# Fitting a helical minibinder to an oyster TRAIP-like ligase

The target, an E3 ubiquitin-protein ligase TRAIP-like sequence from Saccostrea cucullata, possibly one domain of the full protein: MNAQCSIFSEHFFNDLSLGIAAVQCGHTFHKGCLSTWLKNSKTCPKCRCRVDPTRVINRLFFDEDAHDDNEGDDTEEWKLKTKVKSLKEKLKTVKKERDLLELEVIYLKESITKERETCSKIKQKFSQYQNIERLLKECEVDIKETIQEYDESTKEDLATYCSVLKRKYDKNKSEKKKVKSEFKKFRQACE

The starting design, a 63-residue minibinder: SEEERRFLEYSLDFLFALLQFLRFLIRRETRSGGSSEKIRKLREKYEKAMRAYRIVRRIRRES

Predicted complex (target, then binder):
Amino acid sequence: MNAQCSIFSEHFFNDLSLGIAAVQCGHTFHKGCLSTWLKNSKTCPKCRCRVDPTRVINRLFFDEDAHDDNEGDDTEEWKLKTKVKSLKEKLKTVKKERDLLELEVIYLKESITKERETCSKIKQKFSQYQNIERLLKECEVDIKETIQEYDESTKEDLATYCSVLKRKYDKNKSEKKKVKSEFKKFRQACE
Amino acid sequence: SEEERRFLEYSLDFLFALLQFLRFLIRRETRSGGSSEKIRKLREKYEKAMRAYRIVRRIRRES
Repeated sequence: MNAQCSIFSEHFFNDLSLGIAAVQCGHTFHKGCLSTWLKNSKTCPKCRCRVDPTRVINRLFFDEDAHDDNEGDDTEEWKLKTKVKSLKEKLKTVKKERDLLELEVIYLKESITKERETCSKIKQKFSQYQNIERLLKECEVDIKETIQEYDESTKEDLATYCSVLKRKYDKNKSEKKKVKSEFKKFRQACE
Repeated sequence: SEEERRFLEYSLDFLFALLQFLRFLIRRETRSGGSSEKIRKLREKYEKAMRAYRIVRRIRRES
């Protein structure tokens, strides 16, 4: 009898030391697999019927037919053909699953590469802005030191110049903003 | 992003104003016969600000 343990997909006859246990609903599993499952859930792993661990049948033995007649020979050939057919179907299923997983791996690798590129660009931009902030702070300190070196009369003259410069700057910035706004409106109207 | 663009525009406006102010100070010191050391220090600050201005302008152009 070629049965599989549904918990780990292992054949029951691969290793006699594993032992086979049956639950009250009739499903069979490796003793170790079933024991591990029942620690977490008191249900059959296959049909989810309630399981009483004290009623688990721990000693199951399967007889193999030892008949040596001609009818047994025909039956044995049929059993082998059936096993071959079953294994071919399982192989086909596993190959399909393998092919799907291979495609998923390719997709995930491409996704990881794309994310790494994005992360690298963000890191580079962040480093550039930190450098700009450092440069601006250094220049700010320099101008503050320079202004402090002048006497009060000179500082008043410089304050007057800065006021004139600021007014010219604000006027130019306002006019530049107005021109940009009118150009944007013009472009939108032409669409 | 818009915040990034505004930061770069602010940085350029600040550095441009600083460059104009330093040029004014250098001209003022030169006309008044200021010390060579004071003029040299002002030029060093001007060159530092100019290098910063070029860096930020390049980054804005590339972004």

The site was mostly helical, with exposed hydrophobic side chains among charged ones. The binder's first helix lay along target Tyr129, Ile132, Leu136 and Ile143 and reached Leu158 and Tyr161. Its second helix touched target residues from Gln128 to Tyr150.

All structures and outcomes here came from computation, so they are plausible predictions that no experiment has checked. Each step made one or more swaps in the running best and was compared with it.

## Along both binder helices

The first step, p.Thr30Ser, changed a first-helix residue with no steady target contact. It scored level with the starting design and was not kept. Serine made no lasting contact either, so the missing methyl group probably mattered little.

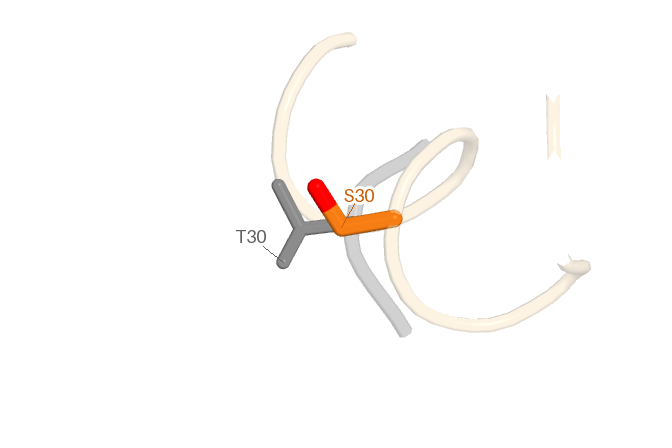
The binder's p.Thr30Ser swap, with no target residue near enough to draw; close-ups show old side chains in gray, new ones in orange and target residues in blue. Dashes in these pictures mark polar contacts in a single prediction; the discussion ignores those that don't recur across predictions.

Next, p.Val56Tyr replaced a second-helix valine that rested on target Ile132. This was predicted to destabilize the complex severely, and the variant had no reliable pose. A tyrosine ring may have been too large for the space that valine filled.

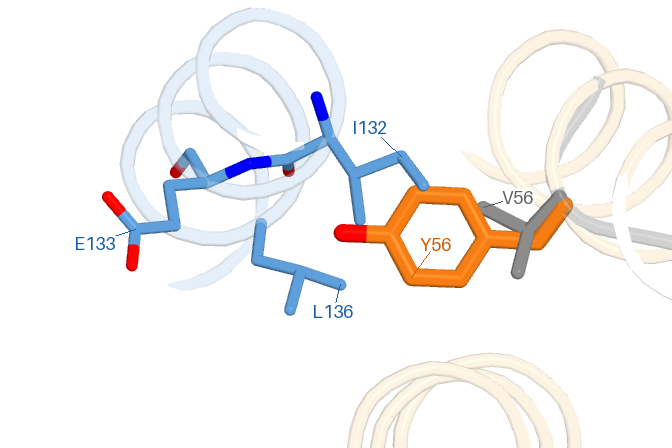
The p.Val56Tyr swap with target Ile132, Glu133 and Leu136.

Binder Leu18, midway along the first helix, touched target Cys139 and Ile143. With p.Leu18Lys, the design scored below the running best. Lysine kept those contacts and added a salt bridge to target Asp142, but binder Asp13 lost target Tyr169 and binder Phe24 lost target Tyr161. The new ion pair apparently could not repay those losses or the cost of putting a charge against a hydrophobic patch.

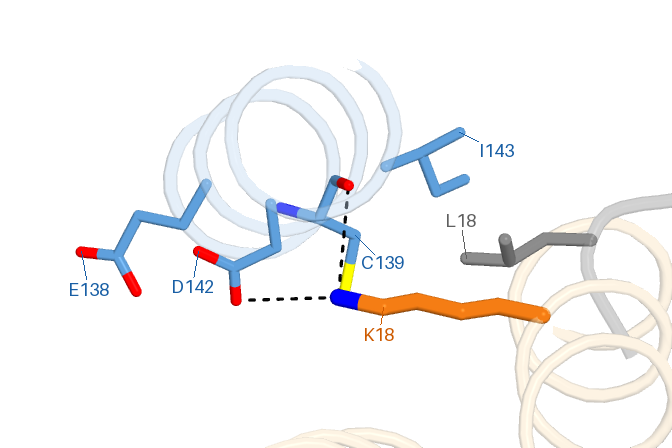
The p.Leu18Lys swap with target Glu138, Cys139, Asp142 and Ile143.

On the second helix, p.Ala52Trp enlarged a residue that sat against target Leu135. The swap was predicted to destabilize the complex. Tryptophan touched both Leu135 and Asn131 on the target, while binder Lys45 and Lys48 lost contacts with target Asp142. The ring may have nudged the helix out of place.

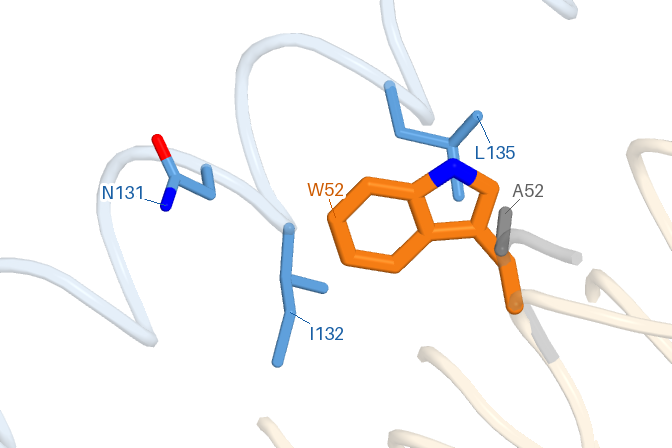
The p.Ala52Trp swap with target Asn131, Ile132 and Leu135.

## Around target Ile143, Tyr161 and Tyr169

Binder Phe24 lay against target Leu158 and Tyr161. The p.Phe24Trp variant scored about the same as the running best and was set aside. Tryptophan kept both partners and reached target Asp157, but binder Phe21 slipped off target Ile143, so gains and losses may have cancelled.

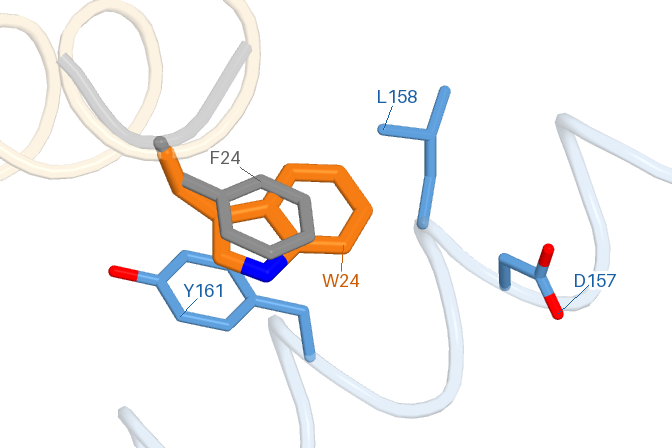
The p.Phe24Trp swap with target Asp157, Leu158 and Tyr161.

The swap p.Leu22Ile reshaped a side chain that only grazed target Ile143. Predicted stability was essentially unchanged, and leucine stayed. Isoleucine made the same glancing contact, which likely explained the indifference.

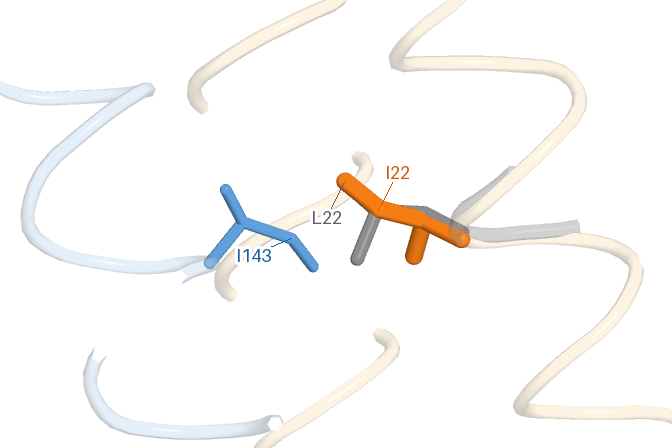
The p.Leu22Ile swap with target Ile143.

One step combined p.Phe7Glu, p.Asp13Tyr and p.Phe14His. Binder Phe7 had touched target Tyr129 and Ile132, and Phe14 had touched target Leu136 and Glu140. Binder Asp13 had made a hydrogen bond to target Tyr169 and a salt bridge to Lys173. The variant scored far below the running best, with no dependable placement on the target. Making both phenylalanines polar plausibly removed important hydrophobic packing, though no single swap could be blamed.

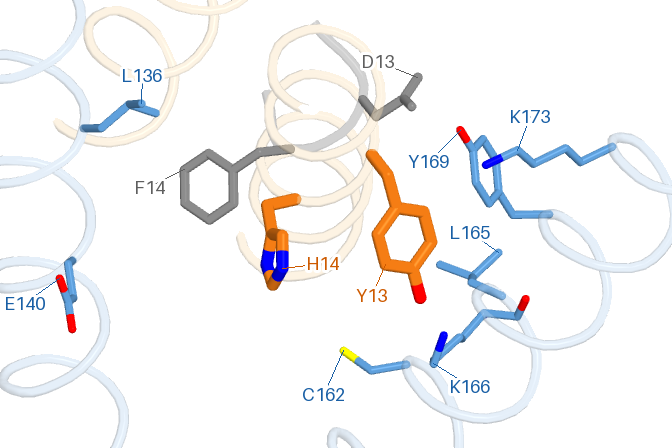
The p.Asp13Tyr and p.Phe14His swaps with target Leu136, Glu140, Cys162, Leu165, Lys166, Tyr169 and Lys173.

Binder Gln20 brushed target Tyr161 and Leu165. Introducing p.Gln20Tyr left predicted stability about where it was, so the starting design remained the running best. Tyrosine settled against both residues, but binder Asp13 lost target Tyr169 and binder Ile59 lost target Gln128, perhaps offsetting the added packing.

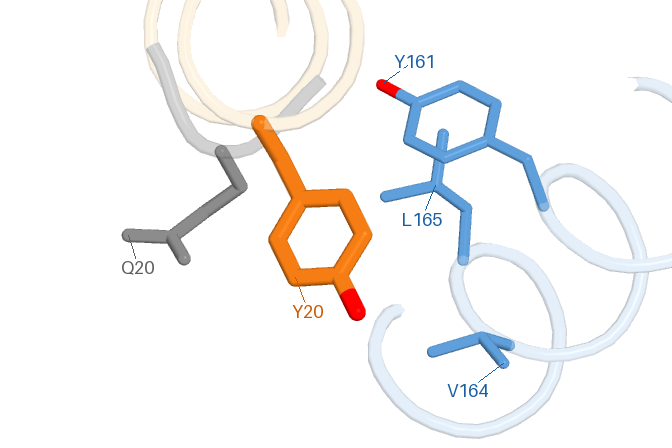
The p.Gln20Tyr swap with target Tyr161, Val164 and Leu165.

## The front half of the first helix

The swap p.Tyr10Ser removed a large ring that had no consistent partner on the target. It was predicted to stabilize the complex and became part of the running best. Ser10 hydrogen-bonded to target Asn172, and binder Phe7 gained target Glu175 and Lys176, although binder Asp13 let go of target Tyr169. The smaller side chain probably allowed this stretch of target helix to come closer.

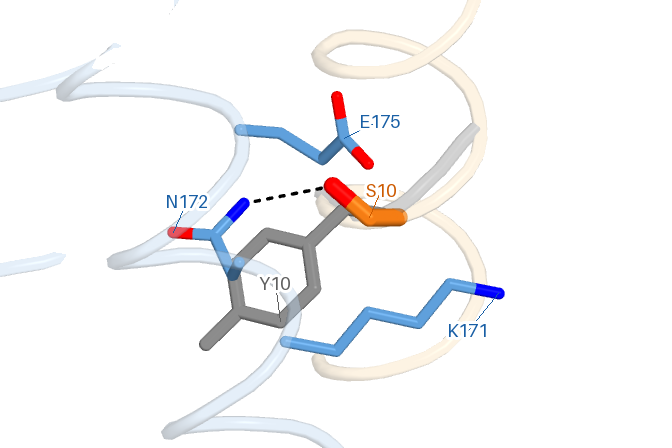
The p.Tyr10Ser swap with target Lys171, Asn172 and Glu175.

With Ser10 in place, p.Leu18Gln changed the leucine that still touched target Cys139 and Ile143. It scored below the running best. Glutamine kept both contacts and hydrogen-bonded to the Cys139 backbone, while binder Phe14 lost target Leu165. As with lysine, a new polar interaction seemed insufficient to replace leucine in these surroundings.

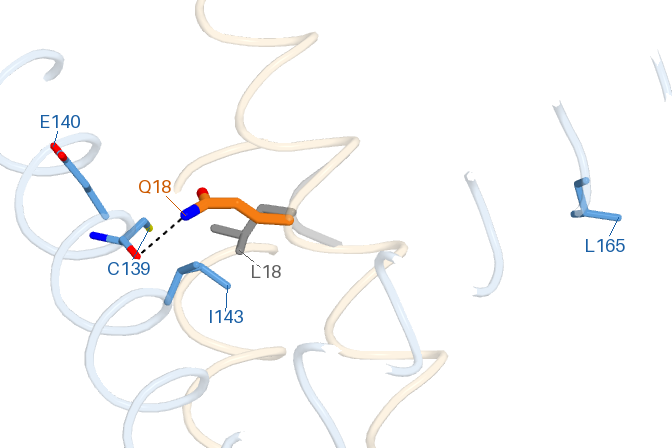
The p.Leu18Gln swap with target Cys139, Glu140, Ile143 and Leu165.

Then came p.Arg6Ile, p.Phe7Tyr and p.Asp13Ser together. Binder Arg6 had leaned on target Glu175, and Asp13 now had a salt bridge to target Lys168. Binder Phe7 sat between target Tyr129 and Ile132 on one side and Asn172, Glu175, Lys176 and Val179 on the other. The combination was predicted to destabilize the complex. Tyr7 gained a hydrogen bond to target Glu133, but Ile6 and Ser13 hardly reached the target, and binder Ser10 and Ser11 lost their hydrogen bonds to Asn172. That loosening may have been the cost, though the swaps' effects could not be separated.

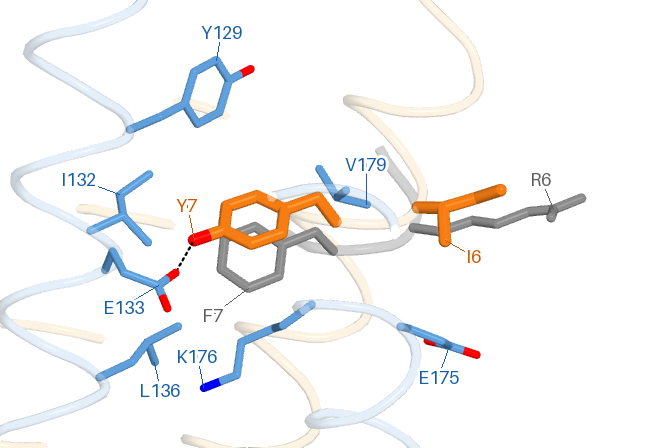
The p.Phe7Tyr and p.Arg6Ile swaps with target Tyr129, Ile132, Glu133, Leu136, Glu175, Lys176 and Val179.

## Near target Tyr129

Binder Glu4 formed a salt bridge with target Lys125, met Tyr129 through packing and a backbone hydrogen bond, and sat near the like-charged Glu182. The p.Glu4Met variant scored above the running best and replaced it. Methionine kept only the packing on Tyr129, while binder Glu3 gained target Val179 and binder Asp13 lost its salt bridge. A flexible nonpolar chain likely suited the aromatic ring, and relief of charge repulsion may have helped.

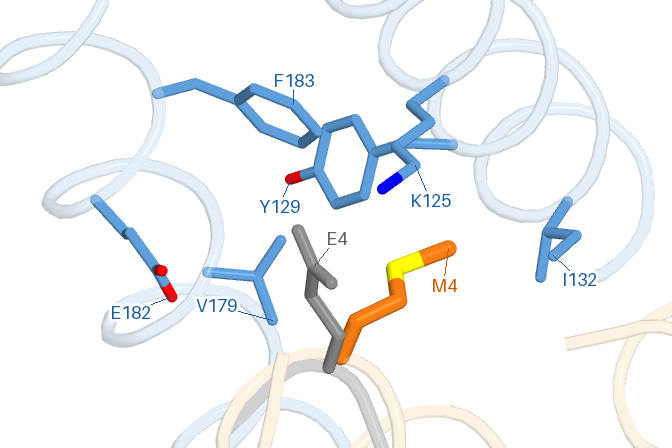
The p.Glu4Met swap with target Lys125, Tyr129, Ile132, Val179, Glu182 and Phe183.

The next swap, p.Met4Ser, shortened that side chain where it lay on target Tyr129. Destabilization of the complex was predicted, so methionine stayed. Serine still touched the ring, but binder Glu3 lost target Val179. Because serine was also uncharged, methionine's advantage over it probably came from length and hydrophobic surface.

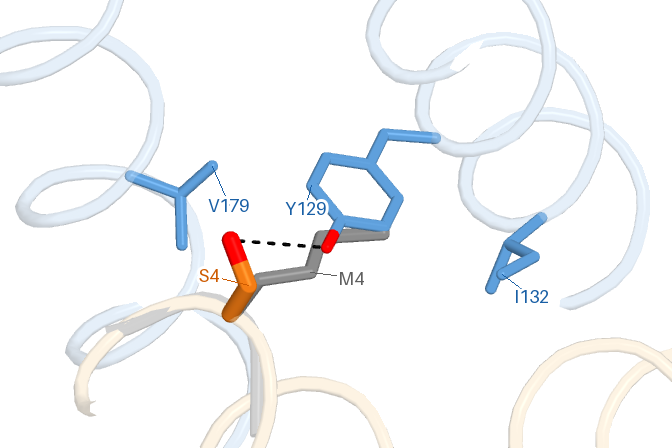
The p.Met4Ser swap with target Tyr129, Ile132 and Val179.

A scattered set followed: p.Glu3Lys, p.Phe24Tyr and p.Val56Met. Binder Glu3 had touched target Val179 near Glu182, Phe24 had lain on target Leu158 and Tyr161, and Val56 on target Ile132. This design scored far below the running best. Tyr24 kept its partners and Met56 added target Leu136, but Lys3 made no steady contact and binder Arg6 left target Glu175. The helix tip may have detached, or position 56 may again have been crowded; the contacts did not settle which swap was responsible.

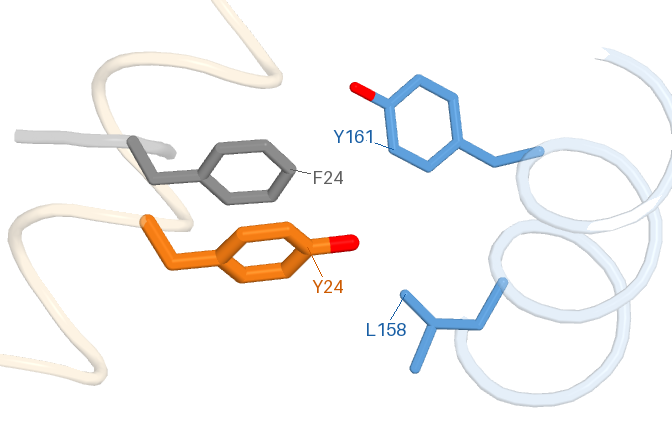
The p.Phe24Tyr swap with target Leu158 and Tyr161.

## Between target Leu136 and Asn172

Binder Ser11 touched target Leu136 and hydrogen-bonded to Asn172. Replacing it through p.Ser11Phe was predicted to destabilize the complex greatly, and no trustworthy pose emerged. Phenylalanine could not make that side-chain hydrogen bond and was probably too bulky for the gap.

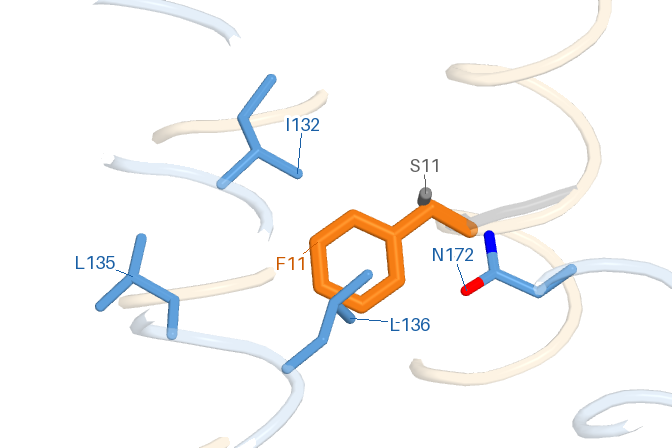
The p.Ser11Phe swap with target Ile132, Leu135, Leu136 and Asn172.

The swap p.Phe7Thr acted alone on the ring nestled among target Tyr129, Ile132, Leu136, Asn172, Glu175, Lys176 and Val179. The result scored far below the running best. Threonine held no steady contact, and binder Glu3 and Arg6 also lost their partners. The ring had apparently anchored this whole end of the helix.

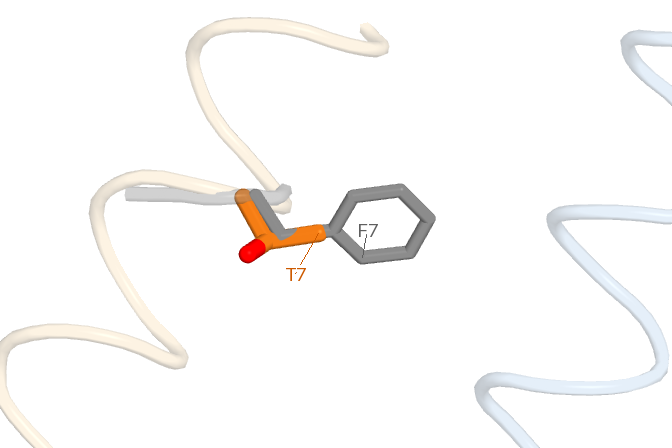
A close-up of the binder's p.Phe7Thr swap.

Another step joined p.Glu3Ala, p.Phe14Leu and p.Leu18Gln. Binder Glu3 had rested on target Val179 near Glu182, and Leu18 on target Cys139 and Ile143. Binder Phe14 had spanned target Leu136, Ile143, Leu165, Lys168 and Tyr169. Together the swaps were predicted to stabilize the complex, and all were kept.

Ala3 nestled against target Lys178, Val179 and Glu182, Leu14 against Lys168, Tyr169 and Asn172, and Gln18 against Ile143 and Leu165. Binder Leu15 gained target Cys139, while binder Phe21 and Leu22 gained Ile143. Removing a charge clash and repacking the middle may both have helped. Since Gln18 had scored below leucine on its own, it either depended on the accompanying swaps or was outweighed by them.

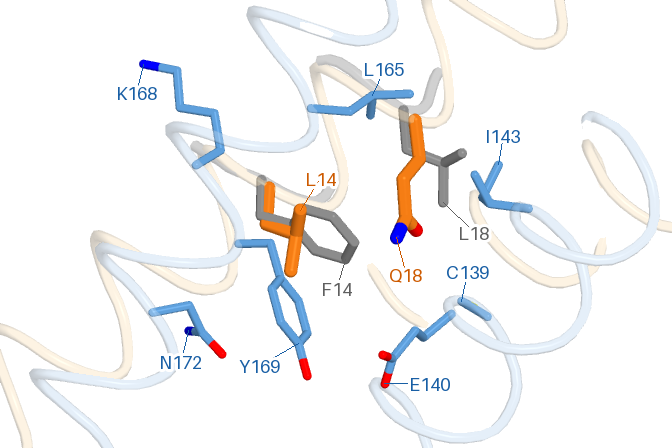
The p.Phe14Leu and p.Leu18Gln swaps with target Cys139, Glu140, Ile143, Leu165, Lys168, Tyr169 and Asn172.

## What this target wants

That design was the overall best, scoring far above the start with a confidently predicted interface. It carried p.Glu3Ala, p.Glu4Met, p.Tyr10Ser, p.Phe14Leu and p.Leu18Gln.

Its sequence: SEAMRRFLESSLDLLFAQLQFLRFLIRRETRSGGSSEKIRKLREKYEKAMRAYRIVRRIRRES

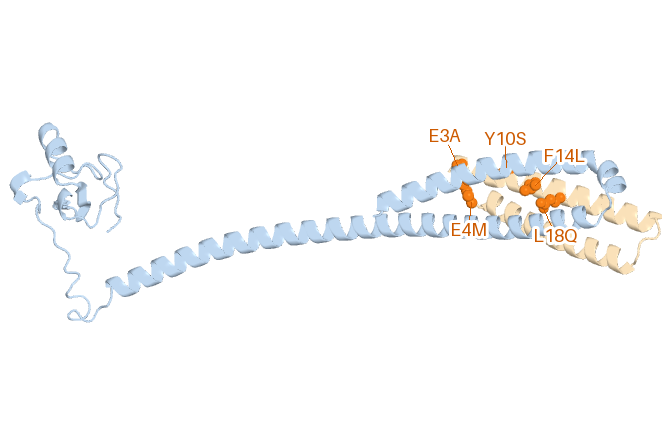
The final complex, with the target in pale blue, the binder in pale orange and side chains that differ from the start as orange spheres.

The predictions favored an aromatic anchor at binder position 7, with phenylalanine lodged between the target's Tyr129 and Lys176 surfaces. They also favored a long nonpolar side chain at position 4 against target Tyr129, and small polar residues at 10 and 11 to hydrogen-bond with target Asn172. Ala3, Leu14 and Gln18 were supported only as a set.

Farther along, binder Phe21, Phe24 and Leu25 covered the hydrophobic surface around target Ile143, Tyr150, Leu158 and Tyr161, with room for tryptophan at 24. On the second helix, compact Ala52 and Val56 suited target Leu135 and Ile132, and binder Lys48 paired with target Asp142.

The predictions argued against large rings at binder positions 10, 11, 52 and 56, against shrinking 4 or 7, and against making 18 polar in isolation. An added salt bridge or hydrogen bond did not ensure a higher score, particularly when contacts elsewhere came undone.